Mutating a minibinder against a bacterial nucleotidyltransferase domain-containing protein

The target was a bacterial nucleotidyltransferase domain-containing protein, or possibly one domain of it.

Target sequence: MPAPRSDPRSKPTESTVADALTAALADASAPDVASAYLFGSIAEHRAHRESDVDIGVLLAWASHPTRAARFDAGIRLAGRLQGALGATVDLVVLNDAPPLLGRHVVAKGRRIHCRDAAADHAYVRDVQIRAADLEPWLRRMRELKLRALRG

Starting binder sequence: QLAIINPDGPWYLFEFEEEDGYVKVKFKGDDATMTDYFNLDSEEDKEFLDELKKEAEEAEKKLQ

All structures and outcomes here were computed, and none was measured.

The first mutant carried Met34→Ser and Leu52→Lys. Met34, on the binder's third strand, lay against target Phe71, Gly74, Ile75, Ala78 and Leu91, while Leu52, on its helix, touched target Phe71. The prediction for this pair: probably a far worse binder. Lys52 kept its contact, but Ser34 reached only target Ile75, suggesting that a small polar side chain left this hydrophobic patch poorly filled. The starting design remained the reference, the design to beat.

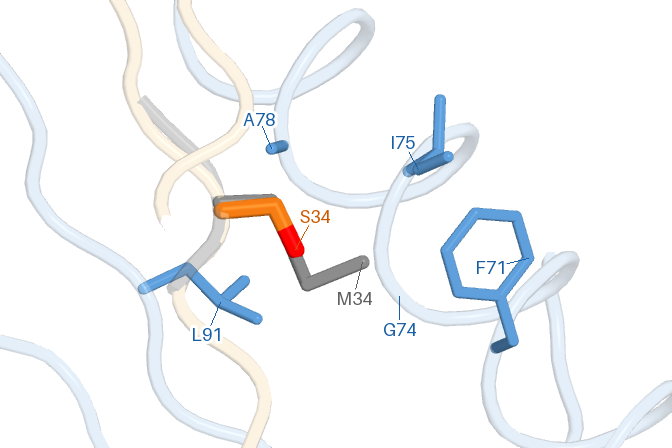
Met34→Ser beside target Phe71, Ile75 and Leu91, with the old side chain gray, the new one orange and target residues blue. These views use one predicted model apiece and draw its polar contacts as dashes; the text follows the consensus of the predictions, so the two can differ.

The second mutant combined Asp20→Glu, at a loop position that grazed target Leu138, with Phe48→Gln, at a helix position touching target Ala68 and Phe71. Computationally, it bound less well than the reference. Glu20 gained a salt bridge to target Lys145, while Gln48 touched target Arg67 and Ala68 but left Phe71. The lost aromatic packing may have outweighed the new charge pair.

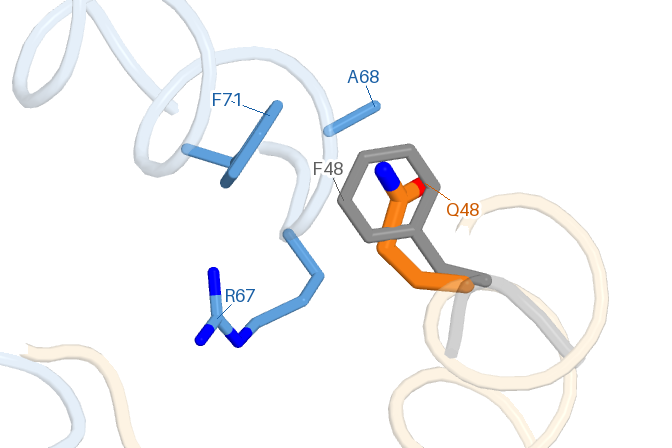
Phe48→Gln beside target Arg67, Ala68 and Phe71.

Next came Asp8→Glu and Ala32→Pro. Loop residue Asp8 had no stable target contact, and Ala32, on the third strand, touched target Ala78 and Gln82. According to the model, the pair likely weakened binding greatly, and the binder could not be placed reliably. Neighboring Thr33 had made backbone hydrogen bonds to target Val89 and Leu91, and proline, which fits strands poorly, may have distorted that pairing.

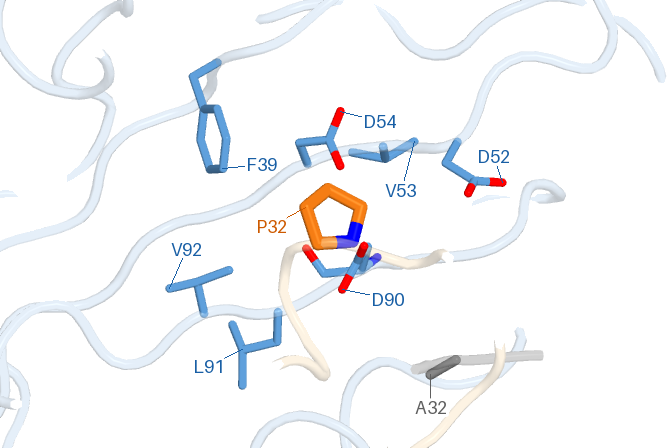
Ala32→Pro overlaid on the reference pose, with target Asp90, Leu91 and Val92.

The fourth mutant carried Tyr22→Gln and Asp31→Gln. Tyr22, on the second strand, rested on target Pro98 and Pro99, while loop residue Asp31 hydrogen-bonded through its backbone to target Gln82 and Val89. The computed verdict: probably a much poorer binder. No dependable pose emerged to explain it, although aromatic rings stack well on proline and losing one was a plausible cost.

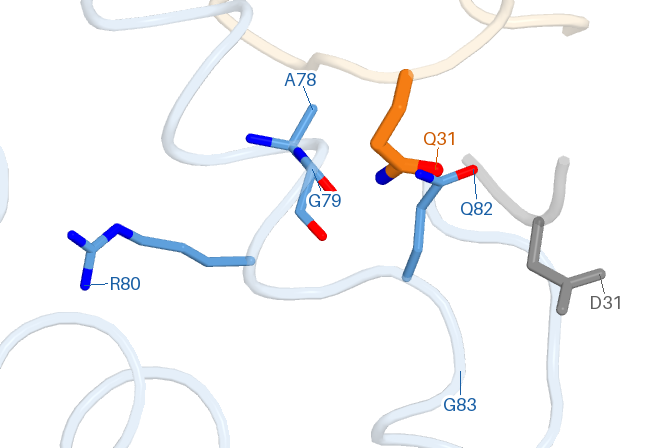
Asp31→Gln overlaid on the reference pose, with target Gly79, Gln82 and Gly83.

Thr33→Ser and Met34→Leu changed neighbors on the third strand. Thr33 paired with the backbone of target Val89 and Leu91 and touched Asp90, while Met34 filled the patch around target Phe71. Computationally, this mutant bound more favorably than the reference and replaced it. Ser33 kept the pairing and hydrogen-bonded to target Asp90. Leu34 retained the patch except for target Ala78, and binder Trp11 gained target Gly79 and Gln82. Either the hydrogen bond or leucine's fit could have helped.

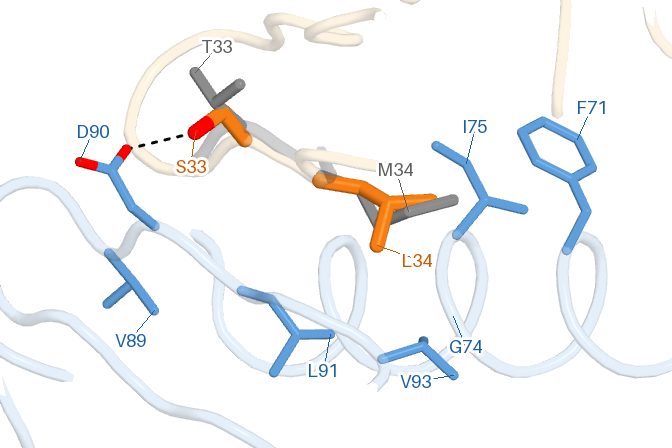
Thr33→Ser and Met34→Leu beside target Phe71, Ile75, Asp90 and Leu91.

The sixth mutant altered one loop with Gly29→Ser and Asp31→Lys. Gly29 only brushed target Gln82, and Asp31 paired with the backbone of target Val89. By the model's account, these mutations likely diminished binding. Both new residues hydrogen-bonded to target Gln82, but binder Trp11 lost its contact there, and binder Ile4 lost target Phe71. The added polar contacts may not have repaid the lost packing.

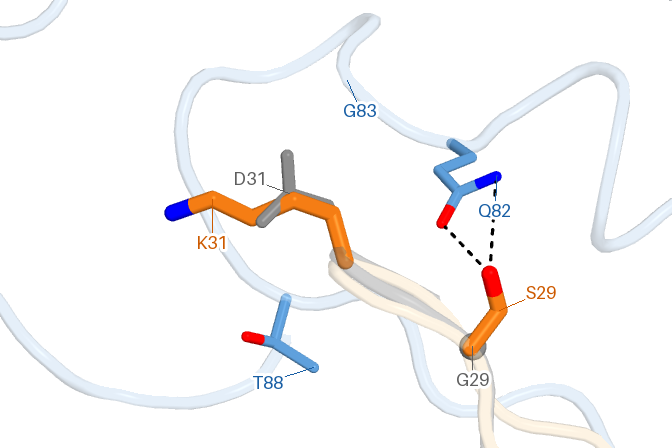
Gly29→Ser and Asp31→Lys beside target Gln82, Gly83 and Thr88.

Leu2→Pro and Ala32→Val followed. Leu2, in a loop, made no lasting target contact, and Ala32 touched target Ala78 and Gln82. The prediction: probably a better binder, so both mutations entered the reference. Pro2 stayed off the interface, whereas Val32 kept alanine's contacts and added target Leu81 and Val89. Binder Asp8 also engaged target Gly79 and Gln82, although Ser33 lost its bond to target Asp90. Valine, hydrophobic and well suited to strands, seemed the likelier contributor, but it was not tested alone.

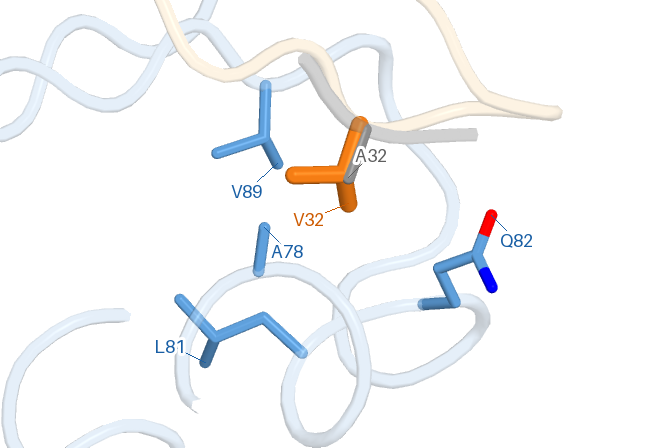
Ala32→Val beside target Ala78, Leu81, Gln82 and Val89.

The eighth mutant carried Tyr37→Gln and Phe38→Tyr on the third strand. Tyr37 covered target Ala97, Pro98 and Leu101, and its backbone bonded to target Arg67, against which Phe38 rested. Computationally, it bound far less favorably than the reference, with no trustworthy pose. Losing the ring at position 37 or adding a hydroxyl at 38 could each have disrupted nonpolar packing.

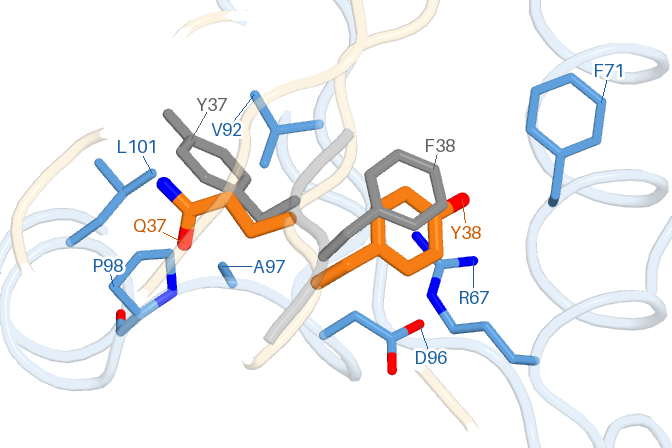
Tyr37→Gln and Phe38→Tyr overlaid on the reference pose, with target Arg67, Pro98 and Leu101.

Asp8→Ser was then paired with Lys28→Arg. Asp8 now touched target Gly79 and bonded through its backbone to target Gln82, while Lys28, on the second strand, had no regular target partner. The model indicated that the pair likely reduced binding. Ser8 merely grazed target Ile75, Arg28 gained nothing, and binder Glu19 lost a salt bridge to target Lys145. The loop around position 8 may have loosened its hold.

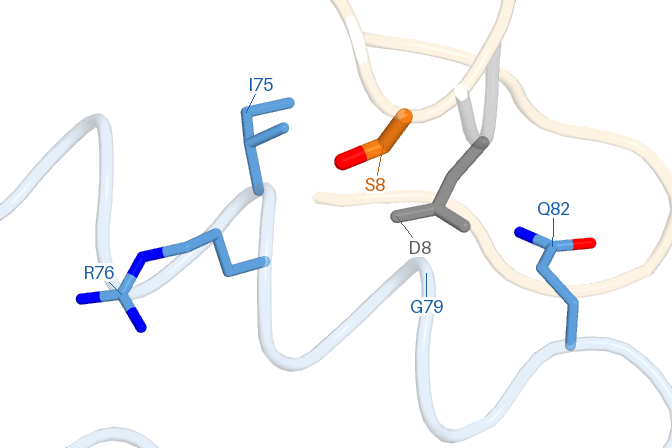
Asp8→Ser beside target Ile75, Gly79 and Gln82.

The tenth mutant combined Trp11→Phe and Asp31→Lys. Loop residue Trp11 spanned target Ile75, Ala78, Gly79 and Gln82, and Asp31 contacted target Gln82 and Val89 and hydrogen-bonded to the backbone of Gly83. The computed verdict: probably a weaker binder. Phe11 fell short of target Gln82, and Lys31 lost the bond to target Gly83. Both the smaller ring and the missing carboxylate, a good hydrogen-bond acceptor, could have contributed.

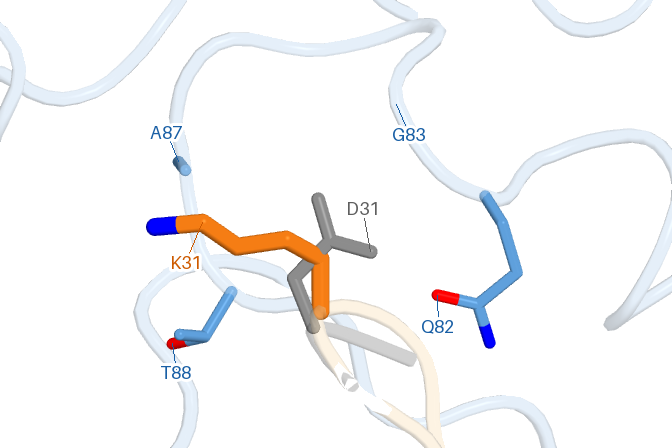
Asp31→Lys beside target Gln82, Gly83, Ala87 and Thr88.

The next mutant joined Ile4→Leu, at a loop position now without stable target contact, to Asp31→Lys, replacing the aspartate beside target Gln82, Gly83 and Val89. Computationally, it bound less well than the reference. Lys31 kept its pairing with target Val89 but bonded to Gly86 instead of Gly83, and binder Asp8 lost its contacts. Every mutant with Lys31 had fared worse, which suggested a preference for aspartate, though a second mutation was always present.

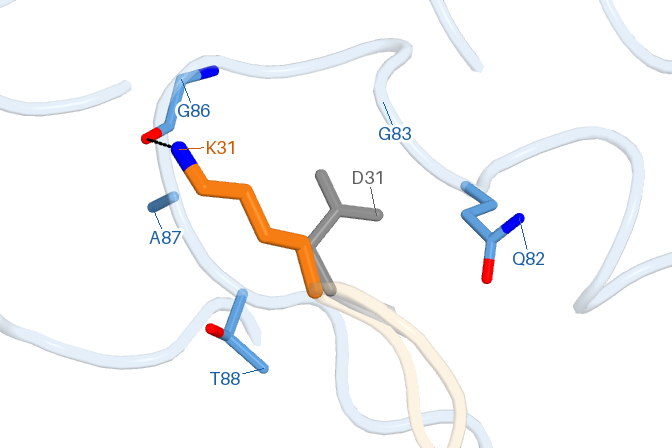
Asp31→Lys beside target Gln82, Gly83 and Gly86.

The twelfth mutant carried Trp11→Phe and Phe48→Leu. Trp11 lay along the target from Ile75 to Gln82, and Phe48 touched target Arg67, Ala68 and Phe71. According to the model, these changes likely weakened binding. Phe11 retained only target Ile75 and Ala78, and Leu48 lost target Ala68. Both replacements were still hydrophobic, so size and shape probably mattered too.

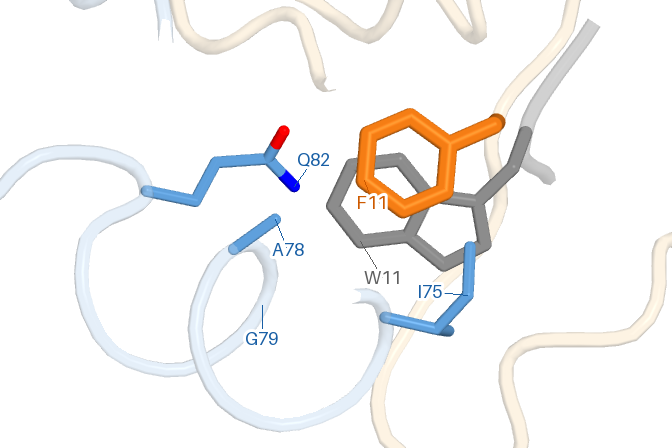
Trp11→Phe beside target Ile75, Ala78, Gly79 and Gln82.

Ile4→Leu and Asp8→Ser were then combined. Ile4 had no consistent target partner, while Asp8 met target Gly79 and Gln82. The prediction: probably a worse binder. Neither new residue held onto the target, and binder Glu19 again lost its salt bridge. Both mutants with Ser8 had given up aspartate's contacts, hinting that it helped position this loop.

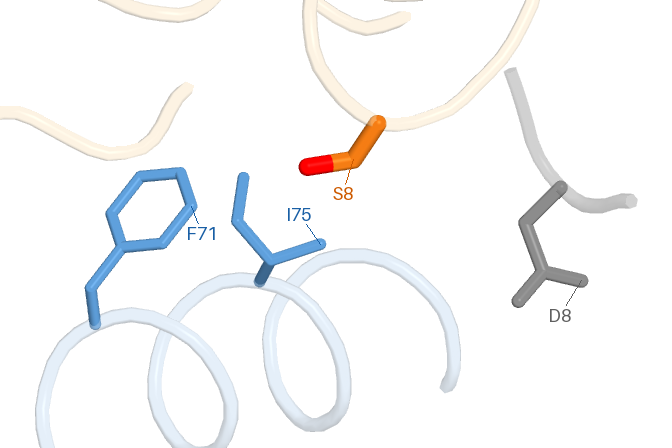
Asp8→Ser with the reference binder overlaid on the new pose, showing target Phe71 and Ile75.

The fourteenth mutant carried Glu19→Ser and Asp36→Asn. Glu19, on the first strand, formed a salt bridge with target Lys145. Asp36, on the third, formed one with target Arg67 while sitting near the like-charged target Asp96. Computationally, this binder compared very unfavorably with the reference. Ser19 lost contact, and Asn36 made only a hydrogen bond to target Arg67. The salt bridges apparently mattered more than any relief from repulsion.

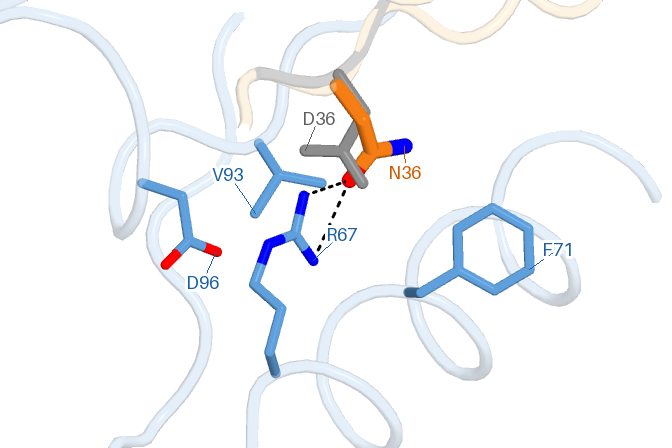
Asp36→Asn beside target Arg67, Phe71, Val93 and Asp96.

Leu34→Phe and Phe38→Gln came next. Leu34 sat among target Phe71, Gly74, Ile75 and Leu91, and Phe38 leaned on target Arg67. By the model's account, the pair likely diminished binding sharply, leaving no reliable pose. Phenylalanine may have been too bulky at position 34, or glutamine a poor substitute for a ring against arginine.

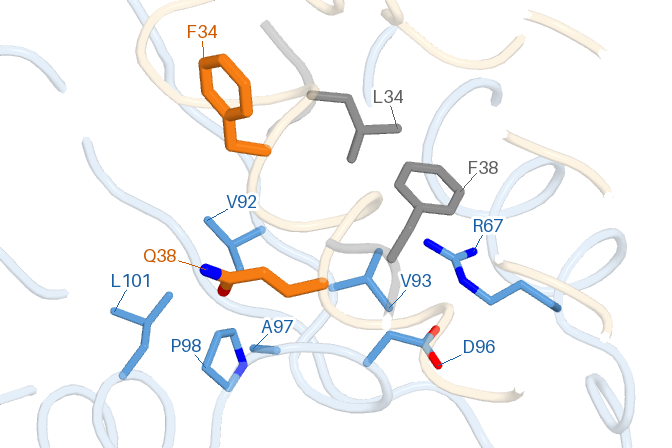
Leu34→Phe and Phe38→Gln overlaid on the reference pose, with target Arg67, Val93 and Asp96.

The sixteenth mutant carried Val32→Ile and Leu34→Pro. Val32 touched target Ala78, Leu81, Gln82 and Val89, and Leu34 occupied the adjoining hydrophobic patch. The computed verdict: probably a far weaker binder. Its placement was uncertain, but proline lacks a backbone amide hydrogen and could well have disrupted the strand that paired with the target.

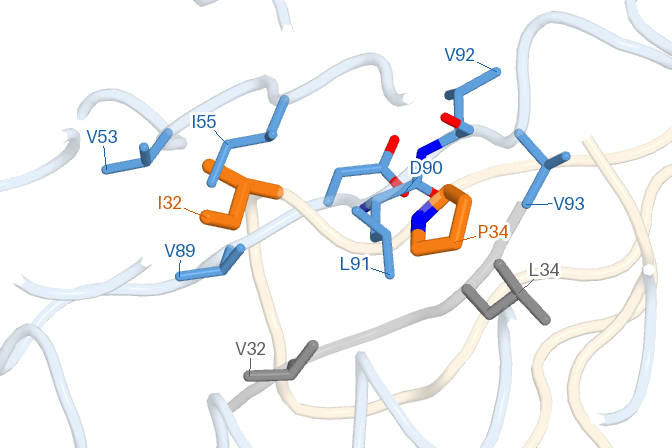
Val32→Ile and Leu34→Pro overlaid on the reference pose, with target Val89, Asp90 and Leu91.

Glu44→Trp and Leu52→Trp both changed the binder's helix. Glu44 lay against target Arg67 and hydrogen-bonded to its backbone, while Leu52 touched target Phe71. Computationally, this mutant bound much less favorably than the reference and could not be positioned with confidence. The large rings may have crowded the interface, and tryptophan could not accept a hydrogen bond as glutamate had.

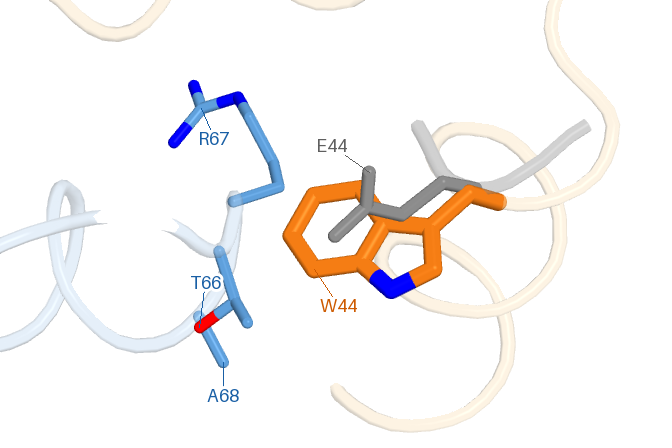
Glu44→Trp overlaid on the reference pose, with target Thr66, Arg67 and Ala68.

The eighteenth mutant combined Val32→Ile and Phe38→Leu. Val32 nestled among target Ala78, Leu81, Gln82 and Val89, and Phe38 rested on target Arg67. The model indicated that the pair likely reduced binding greatly, with no dependable contacts to show why. Every mutant replacing Phe38 had fared badly, but so had both with Ile32, so a lost ring and an overfilled site were both possible causes.

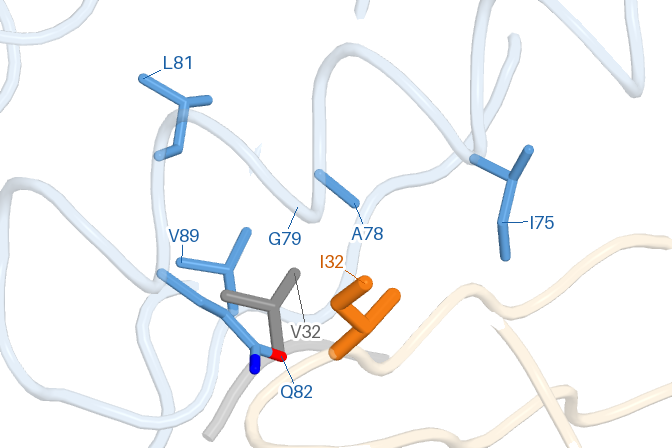
Val32→Ile beside target Ala78, Leu81, Gln82 and Val89.

The best design overall carried Leu2→Pro, Ala32→Val, Thr33→Ser and Met34→Leu. It had a confidently modelled interface and was predicted to bind better than the starting design.

Final binder sequence: QPAIINPDGPWYLFEFEEEDGYVKVKFKGDDVSLTDYFNLDSEEDKEFLDELKKEAEEAEKKLQ

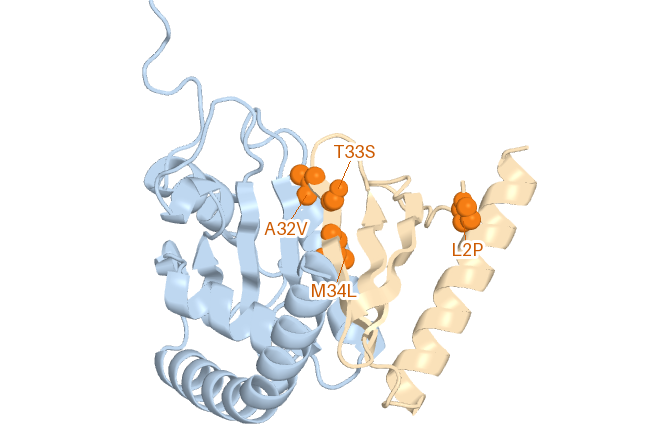
The whole final complex, with the target pale blue, the binder pale orange and side chains that differ from the start as orange spheres.

The predictions favored a binder whose third strand paired with target Val89 and Leu91 through the backbone of positions 31, 33 and 35. Between these, they favored moderately sized hydrophobic side chains: valine at 32, facing target Ala78 and Leu81, and leucine at 34, facing target Phe71 and Ile75. Aromatic binder residues surrounded this core, with Trp11 along the target from Ile75 to Gln82, Phe27 and Phe48 on target Phe71, Tyr22 and Tyr37 around target Pro98, and Phe38 on target Arg67. The preferred design also kept acidic side chains, with Asp36, Glu44 and Asp45 around target Arg67, Glu19 opposite target Lys145, and Asp8 and Asp31 near target Gln82.

Because mutations came in pairs, preferences at single positions remained inferences. Within that limit, the predictions argued against proline in the pairing strand, serine or phenylalanine at 34, lysine at 31, tryptophans at 44 and 52, shrinking the interface aromatics and neutralizing the salt bridges. They did not favor new polar contacts gained at the expense of existing packing.